Designing a minibinder against a bacterial nucleotidyl transferase domain

An aspartate on a target strand sits amid the modelled binding site, surrounded by lysine and arginine side chains from a 94-residue minibinder. The target is a bacterial polymerase nucleotidyl transferase domain-containing protein, possibly just one domain of it.

Target sequence: MPADLAYDEKGMGVDETLLNEIVRRVLSVARPDRIILFGSAATGQMTKDSDIDLLIVEPEPPNTRERSVEILHALVDIAYPFDVIVMRTERFERTKRFIGGIAYPANKYGRVIYEAA

Starting binder: GKLRIRIKIRLLPDEDDPNDTYFYRILFIIRYPSGTFSYFSIEIPAGPNPDADTDRFILLAVLFGLANGFDVSVEFKDDTVKIKLINDDDDDDQ

That aspartate is D83, which forms an acidic patch with the target's D49, D51 and D53. Elsewhere, target R65, R88 and R91 face an acidic binder loop. Every structure and effect described here comes from computational prediction, not measurement. Each round makes swaps in the parent, the best binder so far.

1. Problem: What does the loop swap D79S do? Solution: It is predicted to be neutral, and the parent stays. The aspartate only grazes target G100 and G101, whereas serine hydrogen-bonds to their backbones and rests against G101. The closer fit brings no evident advantage.

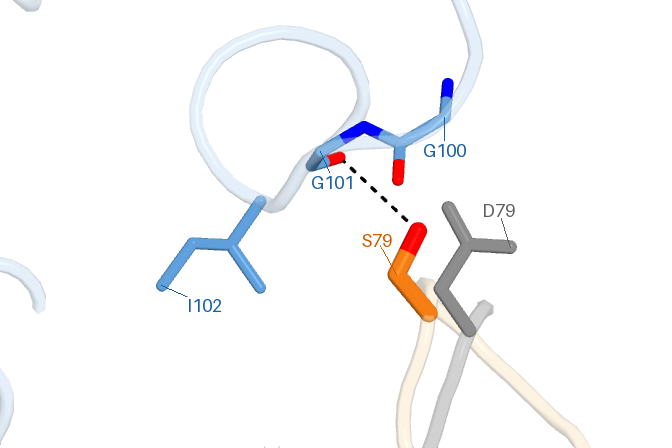
D79S near target G100, G101 and I102, with the old side chain gray, the new one orange and target residues blue. These views use one predicted model apiece and draw its polar contacts as dashes; the description keeps to bonds found in a majority of the models.

2. Problem: How does K8Y+D14H+R25N fare? Solution: Predicted binding is far weaker, and the swaps are dropped. In the parent, K8 forms salt bridges with target D51, D53 and D83, D14 with target R65, and R25 with target D83. The variant cannot be placed reliably. Lost charge pairing is a plausible cause, though no swap can be singled out.

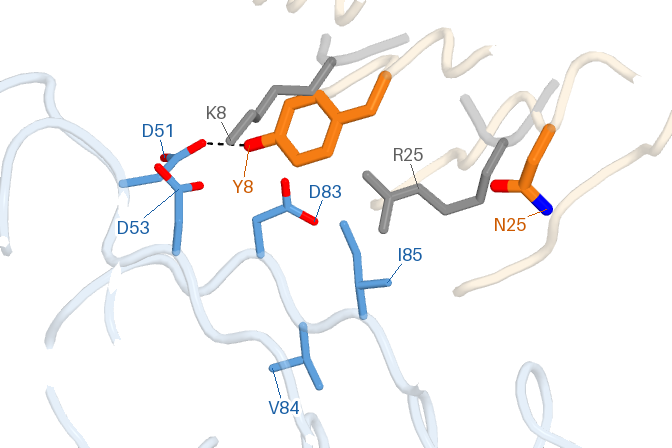
K8Y and R25N with target D51, D53, D83, V84 and I85.

3. Problem: Does D20N, which removes a loop charge, matter? Solution: It comes out level in the prediction and is not kept. The salt bridge to target R91 fades to a light touch, while binder D16 gains hydrogen bonds to target T64, perhaps compensating.

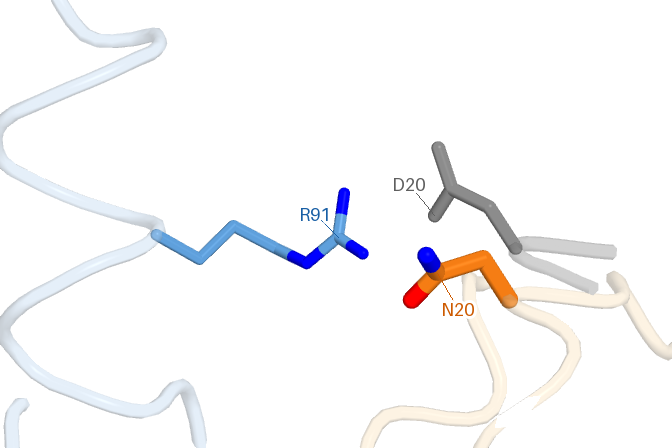
D20N beside target R91.

4. Problem: What follows from R6K+L12W+D16F? Solution: The set is predicted to be deleterious and is discarded. K6 retains a hydrogen bond to the target's D49 backbone and pairs with its D51, while W12 reaches target R65 and I85. F16 gives up the aspartate's links to target N63 and R88, a loss that may outweigh the added packing.

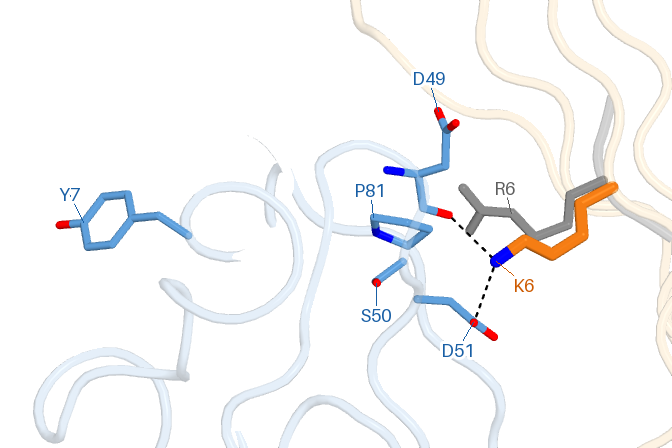
R6K with target D49, S50 and D51.

5. Problem: Where does R10E+I29M+Y39E land? Solution: It comes out far behind in the prediction, with no trustworthy pose, so the parent stands. R10 originally pairs with target D53 and D83, Y39 lies against target L72, V76 and F82, and I29 makes only glancing contact. Putting an acid among aspartates could cause repulsion, but that swap is not tested alone.

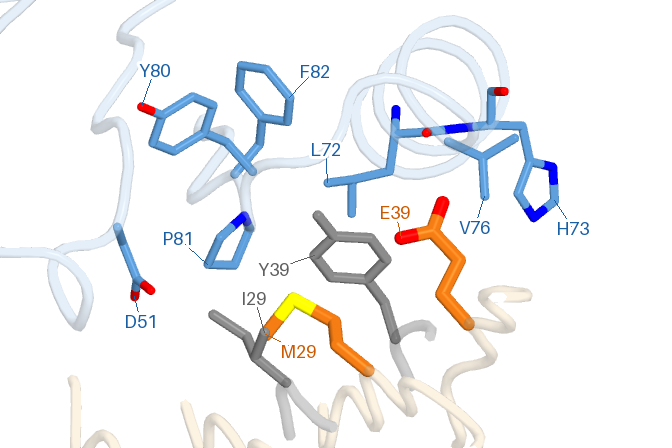
Y39E and I29M with target D51, L72, V76, P81 and F82.

6. Problem: What is the effect of K8L+I29L+F37Y? Solution: Predicted binding is weaker, and none of the swaps carries forward. L8 touches target D83 but cannot form lysine's salt bridges. L29 settles against target P81, while Y37 loses the contact with target Y80. The missing positive charge is a likely contributor.

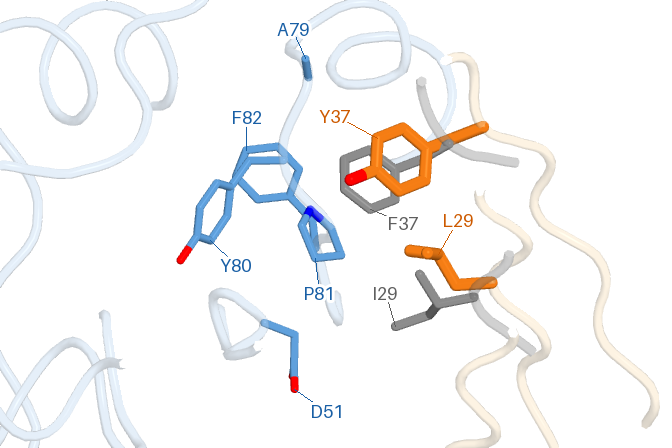
F37Y and I29L with target A79, Y80, P81 and F82.

7. Problem: How does the second strand respond to F23P? Solution: The swap is predicted to be deleterious and is set aside. Phenylalanine's packing against target R65 gives way to a backbone hydrogen bond, and binder R10 and E15 lose packing with target F38 and R88, respectively. Proline lacks a backbone NH and may distort the strand.

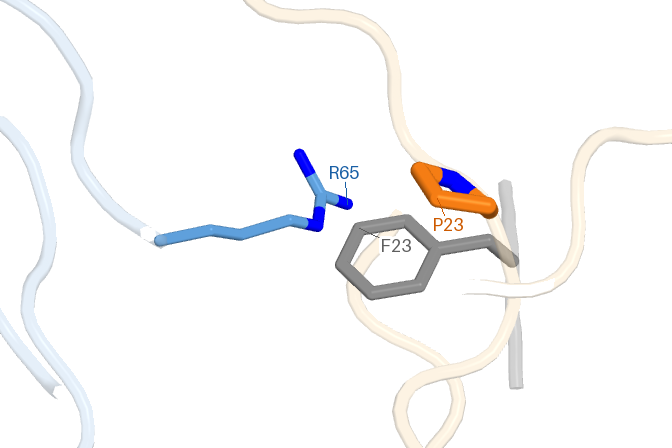
F23P beside target R65.

8. Problem: What happens with the smaller side chains of I29V+K77G? Solution: Predicted binding is about the same, leaving the parent in place. I29 and V29 both skim target P81, and glycine gives up only faint contacts with target S40 and Q45. Both positions seem peripheral in this parent.

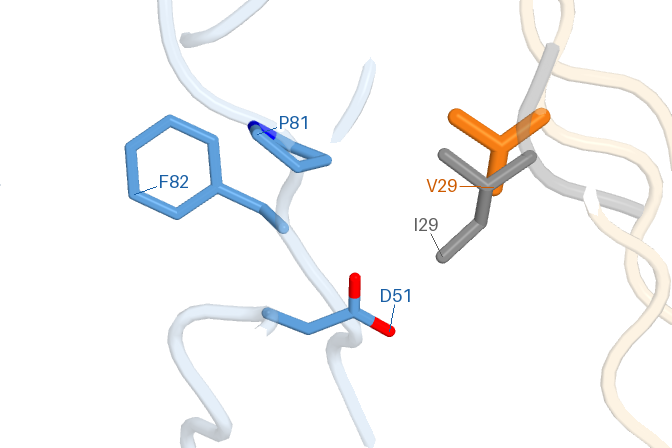
I29V with target D51, P81 and F82.

9. Problem: What does reversing a first-strand charge with R6E do? Solution: It is predicted to be beneficial, and the variant becomes the parent. Arginine's contacts with target D49 and S50 disappear, and glutamate sits near the like-charged target D51, so local contacts do not explain the gain. Farther away, binder D16 adds hydrogen bonds to target T64, but these also appear in neutral round 3.

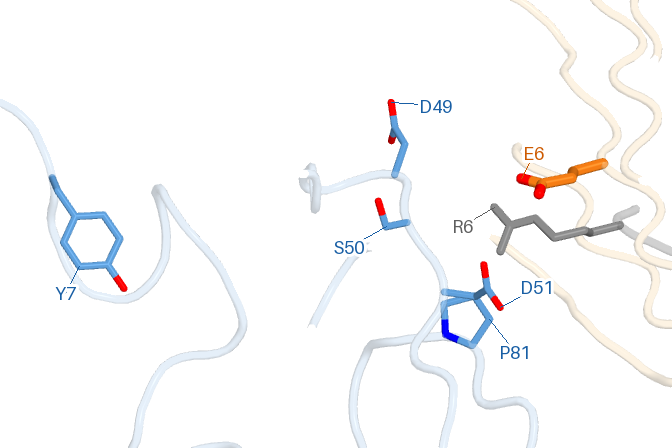
R6E with target D49, S50 and D51.

10. Problem: How does Y39Q+D79A+D89V compare? Solution: It comes out ahead in the prediction, and all three swaps are kept. On the third strand, Q39 trades tyrosine's packing against target L72 and F82 for a hydrogen bond to the F82 backbone, still touching target P81. Binder A79 adds contact with target G101, while position 89 has no lasting contact before or after. Glutamine's amide may suit the exposed strand backbone, but the credit cannot be divided.

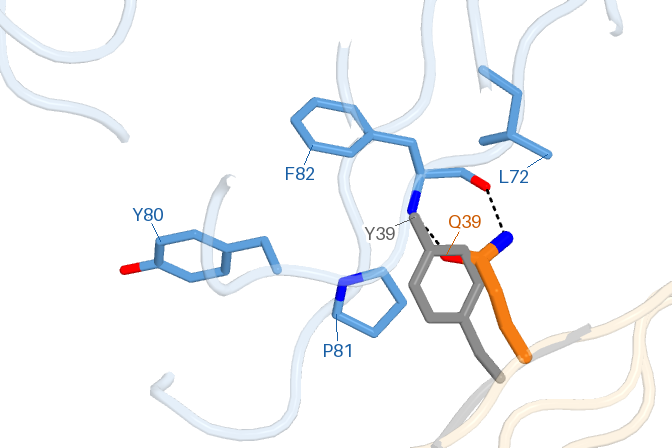
Y39Q with target L72, Y80, P81 and F82.

11. Problem: What if F23D replaces a ring with an acid? Solution: The predicted effect is neutral, and F23 stays. A salt bridge to target R65 replaces packing against it, while binder K8 loses its bridge to target D83. Either way of meeting the arginine seems acceptable, which fits a backbone explanation for the proline result.

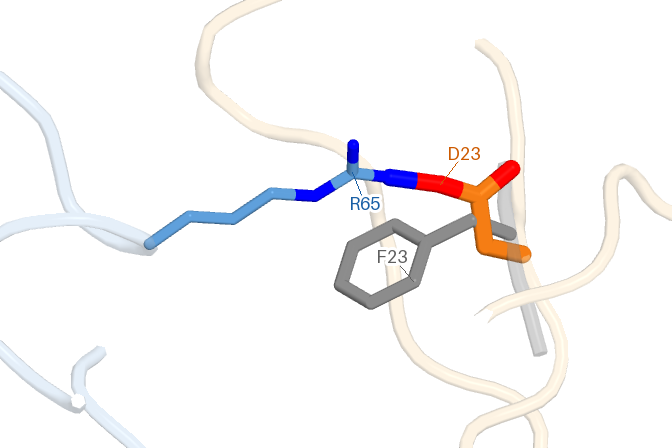
F23D beside target R65.

12. Problem: Does P13E, at the end of the first strand, change anything? Solution: It ties with the parent in the prediction and is not adopted. Glutamate keeps proline's packing against target R91 and adds a salt bridge, but binder E15 and D20 lose theirs. The arginine apparently just changes partners.

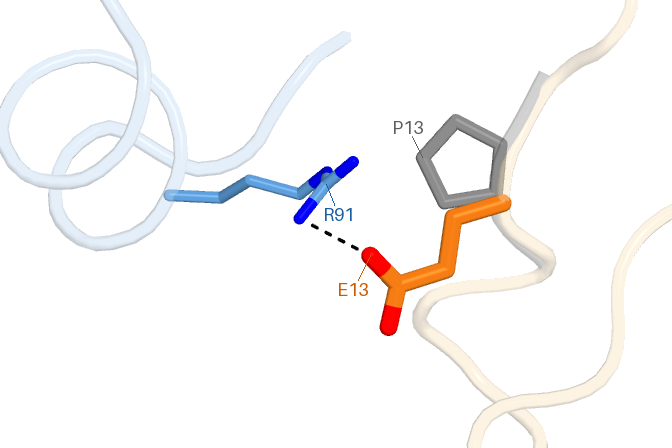
P13E beside target R91.

13. Problem: How does the loop take D16N? Solution: The swap is predicted to be neutral, so D16 remains. Asparagine still leans on target N63 but loses the hydrogen bonds to target T64 and the salt bridge to target R88. Such loop interactions may be worth little in competition with water.

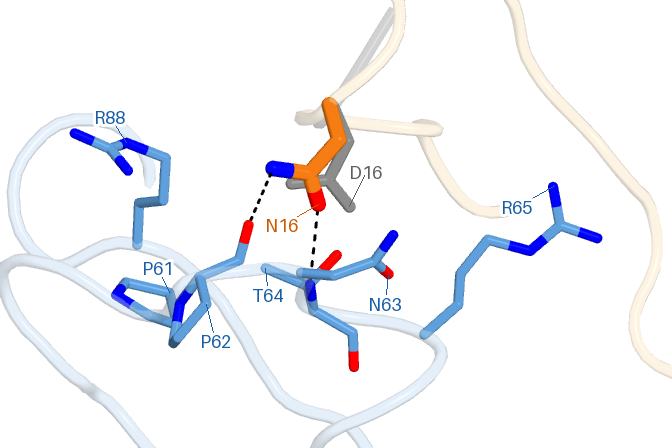
D16N with target N63, T64, R65 and R88.

14. Problem: What comes of R25V on the second strand? Solution: Predicted binding hardly moves, and the parent is retained. Arginine hydrogen-bonds to the target's S68 and V84 backbone, whereas valine makes no persistent contact. Those bonds appear dispensable here.

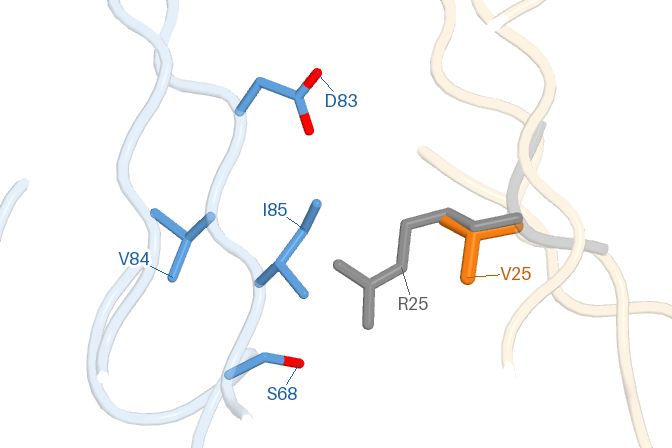
R25V with target S68, D83, V84 and I85.

15. Problem: Where does E6L+Y24H stand? Solution: Predicted binding is stronger, and both swaps enter the parent. Leucine only brushes target D49 and D51, but removes a negative charge beside them. Neither residue at position 24 steadily touches the target. Binder R4 and L12 gain packing with target K48 and I102, respectively. Relief of repulsion is plausible, although Y24H may contribute indirectly.

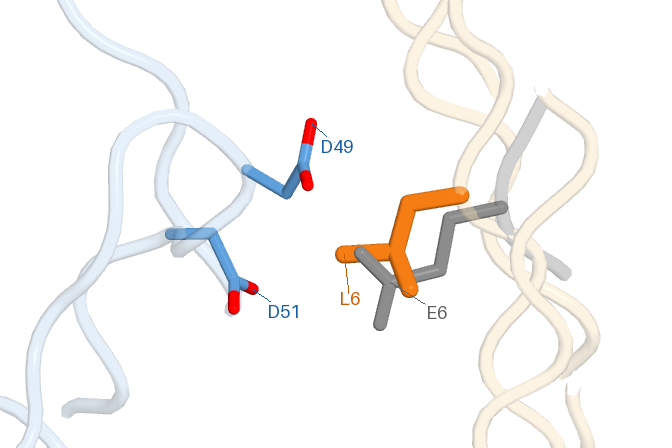
E6L with target D49 and D51.

16. Problem: What does L6Y+R25L bring? Solution: The pair comes out behind in the prediction and is dropped. Y6 gains packing and a hydrogen bond with target D49, but L25 forfeits arginine's links to target D83 and V84. Binder R10 also loses packing against target F38 and I85. Since R25V is neutral in an earlier parent, losing arginine may not be the whole explanation.

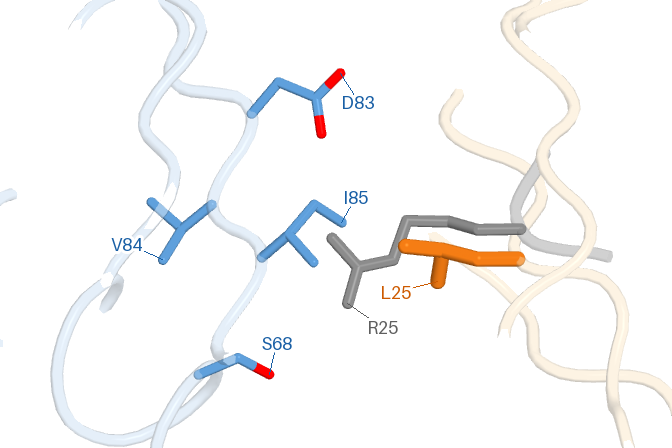
R25L with target S68, D83, V84 and I85.

17. Problem: What happens when L6R+I29R adds positive charge near the acidic patch? Solution: It is predicted to be deleterious, and the parent stays. R6 pairs with target D51. R29, replacing an isoleucine that rests on target D51 and P81, hydrogen-bonds to the target backbone from K48 to S50. Binder R31 loses its own backbone bonds there, suggesting that the arginines compete for one loop.

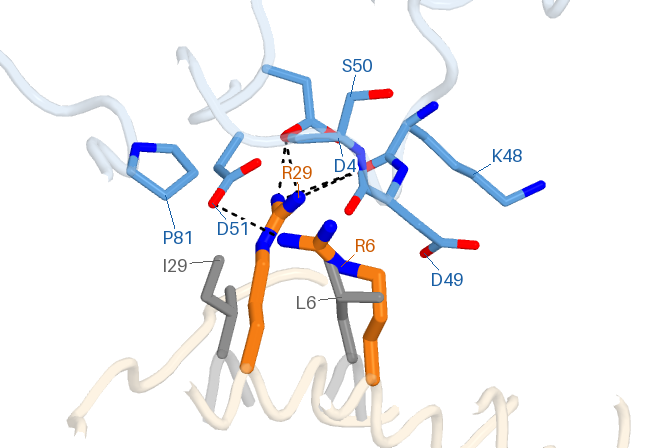
I29R and L6R with target K48, D49, S50, D51 and P81.

The best design overall comes from round 15. It carries R6L+Y24H+Y39Q+D79A+D89V relative to the start and comes out far ahead of it in the prediction, with a confidently modelled interface.

Final binder: GKLRILIKIRLLPDEDDPNDTYFHRILFIIRYPSGTFSQFSIEIPAGPNPDADTDRFILLAVLFGLANGFDVSVEFKDATVKIKLINDVDDDDQ

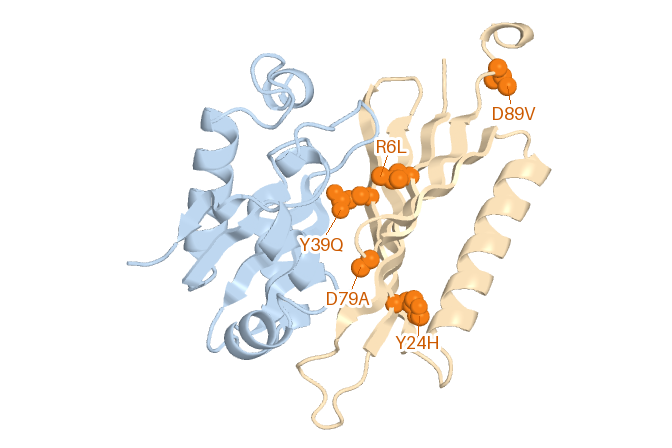
The final complex, with the target pale blue, the binder pale orange and side chains that differ from the start as orange spheres.

The predictions favor positive side chains at binder positions 8 and 10, facing target D53 and D83, although the evidence comes from combined swaps. Binder L27, I29 and F37 supply hydrophobic packing around target P81 to D83, and Q39 offers an amide to the target's F82 backbone. Position 23 can meet target R65 with either a ring or an acid. The binder's acidic loop complements the target's arginines, yet tolerates losing the charge at position 16 or 20 individually.

At position 6, the favored design has a lightly touching leucine, and arginine fares worse than glutamate despite the acids nearby. The predictions argue against proline at position 23, crowding arginines around the target's D49 loop, and stripping away the positive charges that meet its D53 and D83.